# Substitutions in a minibinder against Trichoplax translocator protein

The target is translocator protein from Trichoplax.

Target sequence: MIEWAKIAIAISIPQIGSYVSNHVAISIDNSWYRNLKKPHMFNTPSWIISPFQITTYSATGYASYLVLRGMDNFGDGAAIALTFYGASLALNFTWLPLCYQTKNLGLATVGALATWGCAIQCVRRFYPISITAGRLTIPYLAWLSYKAIFNIAVWWHNSKGEEIE

Starting binder: EEEEKKKKEKKKKTLKKIKEIVKEFIDLIREVVKARKSGSPEDFRKVFEKFVEIMEKVRKVKDDADDEVLKFLAIIMAQAFPITFILLVL

In silico complex, binder last:
């Protein structure tokens, strides 16, 4: 019973964070971002992205529970792993509102890279604690890698592409 | 000119506060690990009180920061620290 509550909380954190982030982003005027030049190859339909995000955050949330369960045996190692996880989530959820509000592609790109770096450390530190936890966070890392590459491409396309014209 | 100098000085001061807050949170993480090993309700009370203090400092930095990057860092801390703390105390 108590263990099921811990699992539910761990899964809920990334899901609630994602929902709140998207809700905040919708409330911000995004006309500037909509008018940006975007690379053609990143036109994945939302009906593919939304189920992927839900599944990925559920898997990653459960992975964090597995790491939490390892706290007694791995002590500081598990605490550090969970810290990188929390940092990566916070950065991930702040990216879209930051982009829309600041209208600063450079800052948004730095944030995306920081998120990706924290996620790499998260995966690397999850594996020694639980192989299952490490495996479950790989889709999360893949998703953040996609977002980082997308952000770099948008930044590059709108900064240097106009000069080429 | 004096306005530009005041902005740079405030930016340095805010960055220093952020560095101190991060250090305090890292120390808190160690205290949480100790509290989990001891199982003592008093140790958990102390870590929760310290967490609340850290979050008040984060809130003040978020409210006081003028620089966009430093304000962004404060917003990140305001999310990362509770997420991490909740997971660590489960």
């Amino acid at each position: 019973m108590i263990e099921w509550a811990k699992i539910a909380i761990a899964i809920s954190i990334p899901q609630i964070g994602s929902y709140v982030s998207n809700h905040v982003a919708i409330s911000i005027d995004n006309s500037w971002y909509r008018n940006l030049k975007k690379p053609h190859m990143f036109n994945t339909p939302s009906w593919i992205i939304s189920p992927f995000q839900i599944t990925t955050y559920s898997a990653t949330g459960y992975a964090s529970y597995l790491v939490l369960r390892g706290m007694d045996n791995f002590g500081d190692g598990a605490a550090i792993a969970l810290t990188f996880y929390g940092a990566s989530l916070a950065l991930n959820f702040t990216w879209l509102p930051l982009c829309y509000q600041t209208k600063n592609l450079g800052l948004a790109t730095v944030g995306a890279l920081a998120t990706w770096g924290c996620a790499i450390q998260c995966v690397r530190r999850f594996y020694p604690i639980s192989i299952t936890a490490g495996r479950l966070t790989i889709p999360y890392l893949a998703w953040l890698s996609y977002k980082a590459i997308f952000n770099i491409a948008v930044w590059w396309h709108n900064s240097k592409g106009e000069e080429i014209e | 000119e004096e306005e530009e100098k005041k902005k740079k000085e405030k930016k340095k001061k805010t960055l220093k506060k952020i560095k101190e807050i991060v250090k305090e949170f890292i120390d808190l993480i160690r205290e949480v690990v100790k509290a989990r090993k001891s199982g003592s309700p008093e140790d958990f009370r102390k870590v929760f009180e310290k967490f609340v203090e850290i979050m008040e400092k984060v809130r003040k930095v978020k409210d006081d920061a003028d620089d966009e990057v430093l304000k962004f860092l404060a917003i990140i801390m305001a999310q990362a620290f509770p997420i991490t703390f909740i997971l660590l105390v489960l």

All structures and effects here are computed by comparing predicted interfaces, and none is measured.

## Step 1

Binder Phe72 goes to Tyr and Ile76 to Thr, both in helix 3. Phe72 packs against target Thr94 and Leu98, and Ile76 against Leu91. The pair is computed to be favorable and becomes the best design so far.

Tyr72 adds target Leu91 and Gly111, Thr76 adds Ala90, and binder Glu68 gains contact with Leu107 and a hydrogen bond to Asn104. Broader coverage probably helps, though neither substitution can be credited alone.

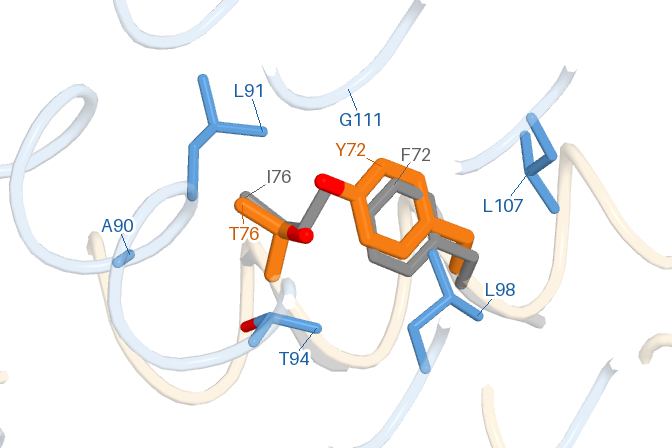
Phe72 to Tyr and Ile76 to Thr near target Ala90, Leu91, Thr94 and Leu98, with old side chains gray, new ones orange and target residues blue. The close-ups each come from a single predicted structure, whose polar contacts are dashed; the text follows the consensus of the predictions, so the two can differ.

## Step 2

Binder Ile29, resting on target Thr83 from helix 1, changes to Ser. Ala80, which grazes target Gly86, Ala87 and Ala90, changes to Phe. This ranks worse and is dropped.

Phe80 covers target Thr83, Gly86 and Ala87, but Ser29 only brushes Ala79. Binder Glu68, Tyr72 and Gln79 also each lose a packing partner. These losses may outweigh whatever the ring adds.

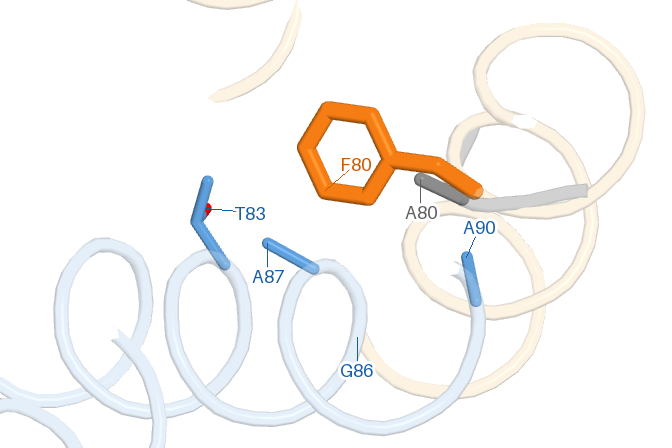
Ala80 to Phe beside target Thr83, Gly86, Ala87 and Ala90.

## Step 3

The substitutions are binder Gln79 to Asn and Thr84 to Val. Gln79 touches target Ala90 and hydrogen-bonds to Thr94, while Thr84 lies against Thr83. Together they are expected to hurt, and neither is kept.

Asn79 retains the hydrogen bond but loses target Ala90, and Val84 adds Gly86. The shorter amide or the missing hydroxyl could be responsible.

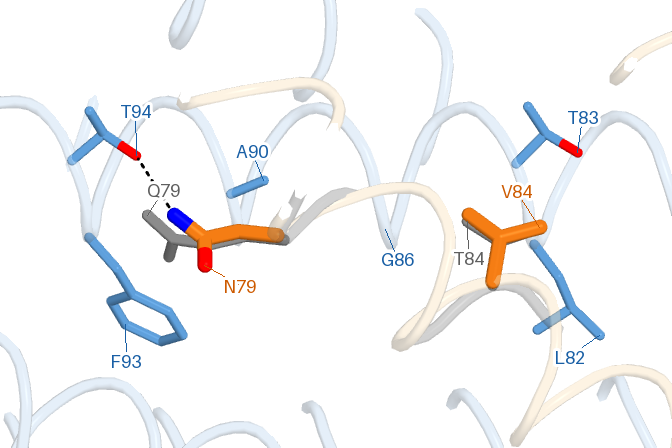
Gln79 to Asn and Thr84 to Val near target Thr83, Gly86, Ala90 and Thr94.

## Step 4

Binder Val69, just within reach of target Leu107, becomes Tyr. Ala80, lightly touching target Gly86, Ala87 and Ala90, becomes Gln. The ranking is essentially unchanged, so the step 1 design stays.

Tyr69 meets target Leu107 and Val110, Gln80 meets Gly86 and Ala87, and they hydrogen-bond to the backbones of Leu107 and Thr83, respectively. However, binder Glu68 stops packing against Thr102 and Leu107, and Tyr72 trades Leu91 for Leu107. Gains and losses seem to cancel.

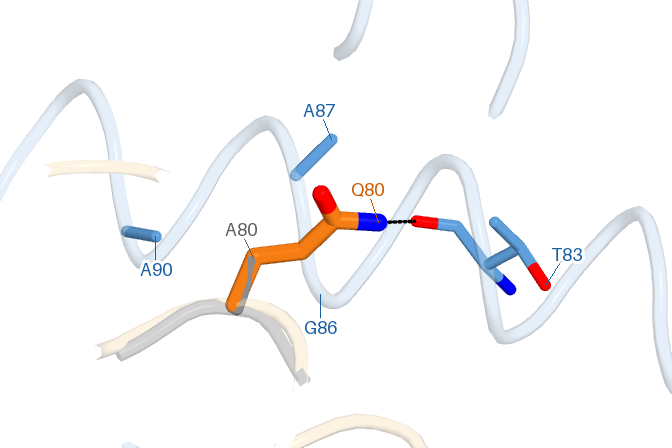
Ala80 to Gln beside target Thr83, Gly86, Ala87 and Ala90.

## Step 5

Binder Ile29, against target Thr83, goes to Arg, and Ala80, skimming Gly86, Ala87 and Ala90, goes to Phe. The design ranks better and becomes the best design so far.

Arg29 lies along target Ala79 and Ile80 and hydrogen-bonds to Thr83. Phe80 packs as in step 2, while binder Tyr72 loses Gly111. Only position 29 differs from step 2, so Arg is favored over Ser, probably because it offers both a long nonpolar stem and a polar tip. Phe80's own contribution remains unresolved.

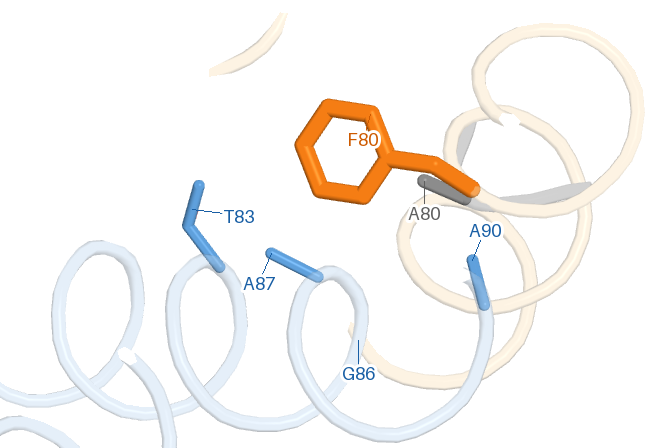
Ala80 to Phe against target Thr83, Gly86, Ala87 and Ala90.

## Step 6

Binder Glu68 changes to Tyr and Leu87 to Val. Glu68 contacts target Thr102 and Leu107 and hydrogen-bonds to Asn104; Leu87 sits among Ile13, Leu82 and Tyr85. The result is computed to be strongly unfavorable and is discarded.

Tyr68 keeps the packing and moves its hydrogen bond to the target's Thr102 backbone, but Val87 reaches only Leu82. Binder Arg36 loses its salt bridge to Asp72, and Leu88 loses Met71. A poorer fit at position 87 may loosen this end of the interface.

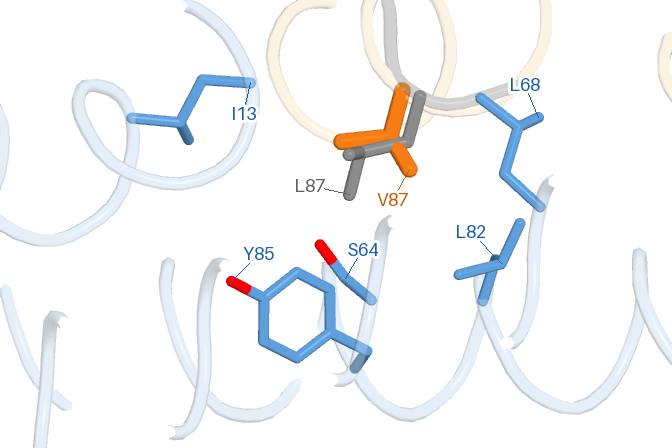
Leu87 to Val near target Ile13, Leu82 and Tyr85.

## Step 7

Binder Leu87, bordered by target Ile13, Leu82 and Tyr85, becomes Ser. The terminal Leu90 becomes Ala; it packs against target Lys6, Ile9 and Leu68 and makes a backbone hydrogen bond with Lys6. This ranks far worse and is not kept.

The binder can no longer be placed reliably, so new contacts are unknown. Removing two large nonpolar side chains plausibly costs too much buried surface.

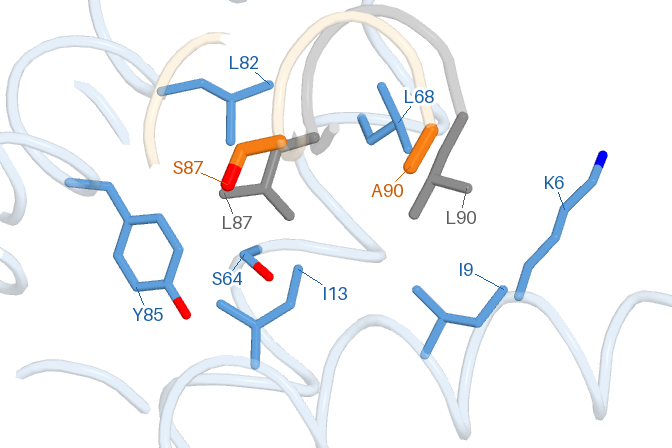
Leu87 to Ser and Leu90 to Ala near target Lys6, Ile9, Ile13, Leu68, Leu82 and Tyr85.

## Step 8

Binder Thr84, beside target Thr83, goes to Val, and Leu90, against Lys6, Ile9 and Leu68, goes to Phe. The pair is expected to hurt greatly and is set aside.

No dependable binding arrangement emerges. Val84 still allowed one in step 3, so the rigid ring at position 90 is the likelier misfit, although Val84 appears only in designs that rank worse.

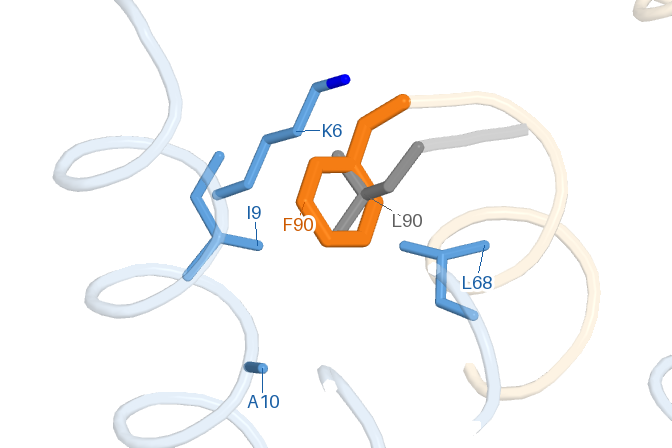
Leu90 to Phe beside target Lys6, Ile9 and Leu68.

## Step 9

Binder Leu73, with no consistent target contact, changes to Ala. Ile86, at the edge of target Ile9 and Ile13, changes to Thr. The computed effect is about neutral, and the step 5 design stays.

Ala73 also lacks a steady partner, while Thr86 packs against target Ile13. Both positions appear peripheral enough to tolerate smaller side chains.

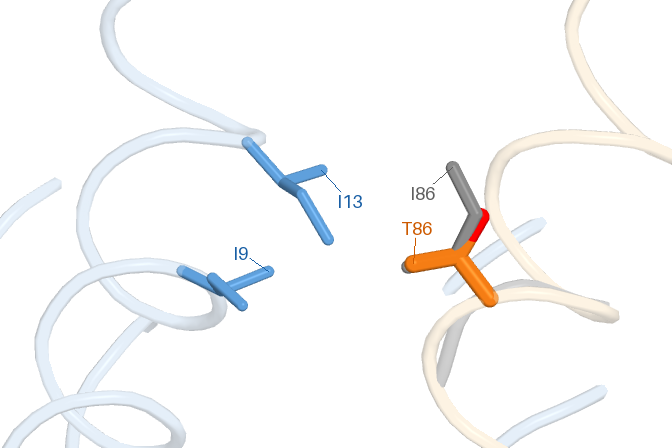
Ile86 to Thr near target Ile9 and Ile13.

## Step 10

The substitutions are binder Phe80 to Gln and Leu87 to Ile. Phe80 covers target Thr83, Gly86 and Ala87, and Leu87 contacts Ile13, Leu82 and Tyr85. The variant ranks far worse and is dropped.

Gln80 loses target Thr83, while Ile87 keeps all three partners. The contacts do not explain so large a fall; the lost ring or isoleucine's different branching may matter.

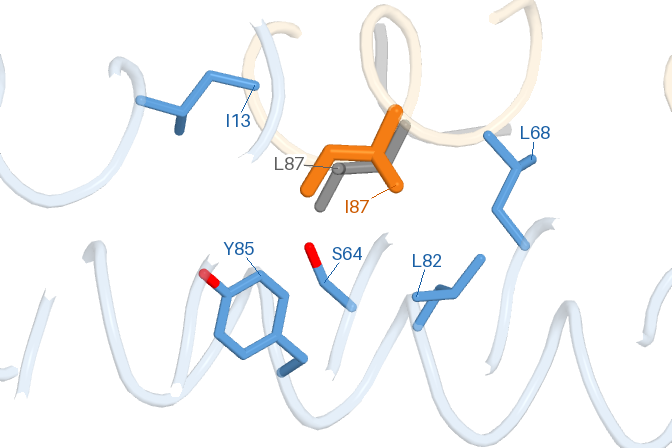
Leu87 to Ile among target Ile13, Leu82 and Tyr85.

## Step 11

Binder Ile75, grazing target Thr94, becomes Thr, and Leu88, nestled against Met71, Ala79 and Leu82, becomes Arg. This is computed to be highly unfavorable, so neither carries forward.

The binder's position is uncertain. A charge probably suits the nonpolar surroundings of position 88 poorly, though Thr75 may contribute.

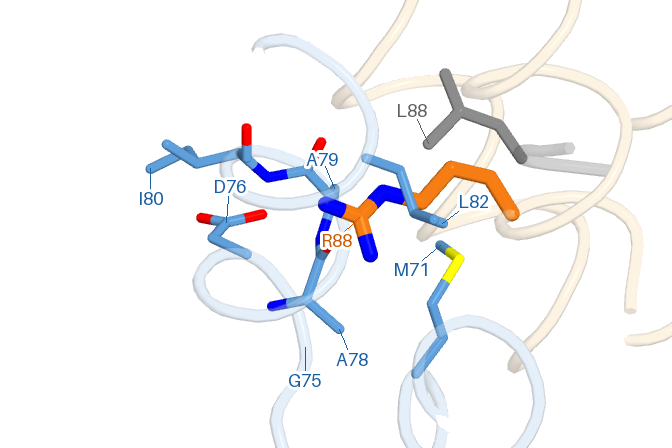
Leu88 to Arg, overlaid on the earlier design's pose, near target Met71, Ala79 and Leu82.

## Step 12

Binder Ile83, against target Leu89, goes to Val, and Leu90, against Lys6, Ile9 and Leu68, goes to Ala. A large drop in ranking leaves the best design so far unchanged.

The modelled complex is unreliable, as with Ala90 in step 7. Alanine could still form the backbone hydrogen bond, which points to lost side-chain packing, perhaps at both positions.

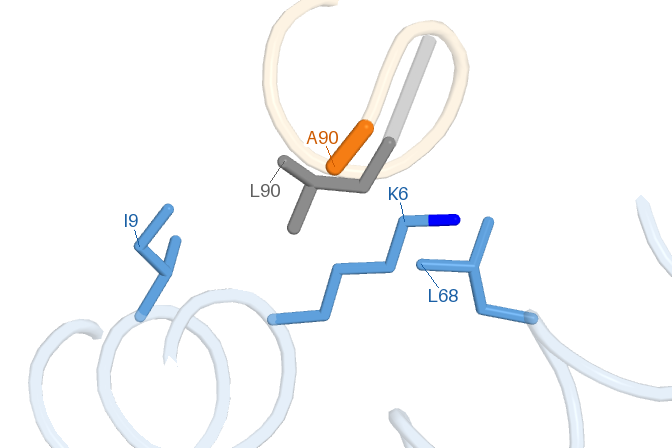
Leu90 to Ala near target Lys6, Ile9 and Leu68.

## Step 13

Binder Ile75, lightly touching target Thr94, changes to Met, and Leu87, among Ile13, Leu82 and Tyr85, changes to Lys. These are expected to hurt severely and are discarded.

The prediction gives no trustworthy placement. Lysine would bring a charge into a hydrophobic recess, and the poor results with Val, Ser and Ile suggest that leucine's shape matters too.

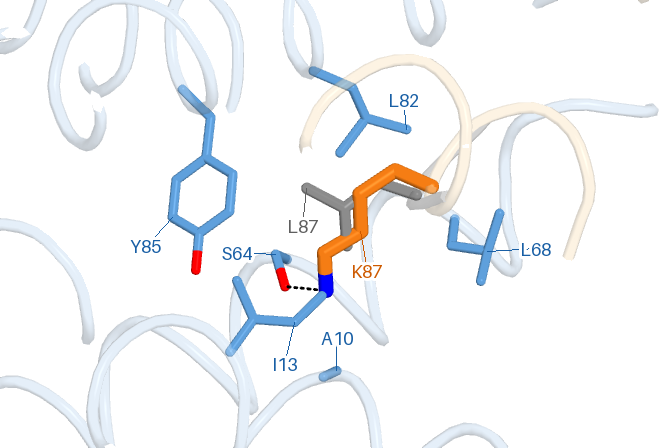
Leu87 to Lys near target Ile13, Leu82 and Tyr85.

## Step 14

Binder Ile75, at the fringe of target Thr94, becomes Gln, and Leu88, against Met71, Ala79 and Leu82, becomes Ala. The design ranks far worse and is not retained.

Its contacts cannot be read reliably. Ala88 would likely leave a gap, but every substitution at position 75 accompanies one at 87 or 88, so their effects cannot be separated.

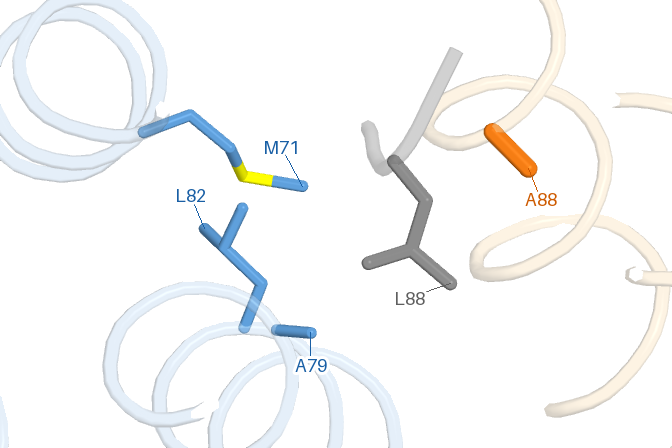
Leu88 to Ala near target Met71, Ala79 and Leu82.

## Step 15

Binder Arg36 goes to Lys and Leu88 to Met. Arg36 packs against target Met71 and forms a salt bridge with Asp72; Leu88 touches Met71, Ala79 and Leu82. The pair is computed to be very unfavorable and is dropped.

Although charge and hydrophobicity are preserved, the binder has no well-defined placement. This patch may depend on arginine's reach, leucine's branched shape, or both.

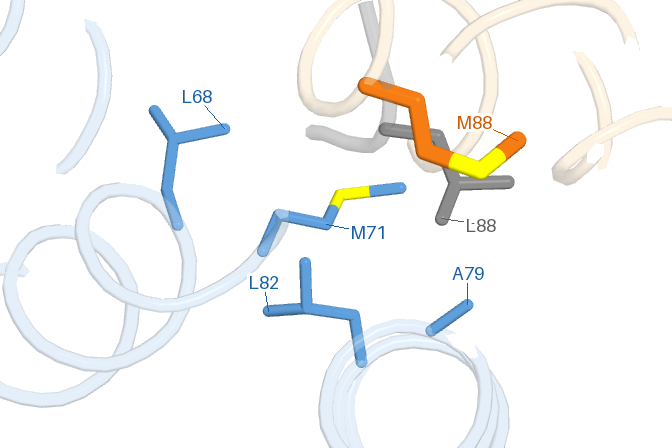
Leu88 to Met near target Leu68, Met71, Ala79 and Leu82.

## What the predictions favor

The best design overall comes from step 5 and carries Arg29, Tyr72, Thr76 and Phe80. It ranks far better than the start, with a confidently predicted interface.

Final binder: EEEEKKKKEKKKKTLKKIKEIVKEFIDLRREVVKARKSGSPEDFRKVFEKFVEIMEKVRKVKDDADDEVLKYLAITMAQFFPITFILLVL

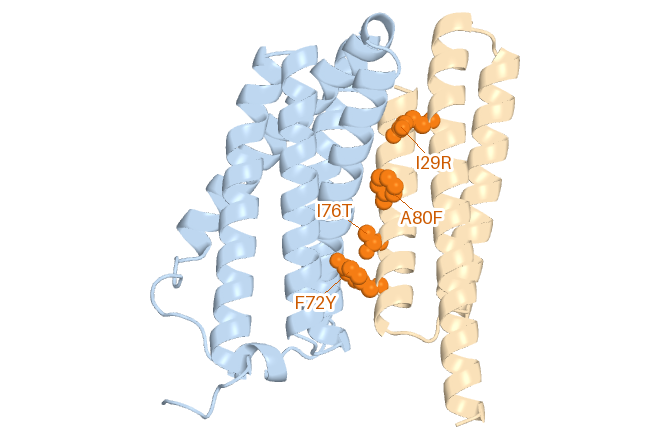
The final complex, with the target pale blue, the binder pale orange and side chains that differ from the start as orange spheres.

The predictions favor three leucines at the binder's C-terminus: Leu87 against target Ile13, Leu82 and Tyr85; Leu88 against Met71, Ala79 and Leu82; and Leu90 against Lys6, Ile9 and Leu68. Every design altering one ranks far worse, although all substitutions were tested in pairs.

Along the binder's helix 3, they favor an aromatic Tyr72 over target Thr94 and Leu98, a compact Thr76 beside Ala90 and Leu91, and Phe80 over the small Gly86 and Ala87. Binder Gln79, Ile83 and Thr84 complete the packing.

Long polar side chains suit the edges: binder Arg29 hydrogen-bonds to target Thr83, Glu68 to Asn104, and Arg36 pairs with Asp72. Binder positions 73 and 86 appear tolerant. The predictions argue against serine at 29, and against shrinking, charging or even conservatively reshaping the three leucines.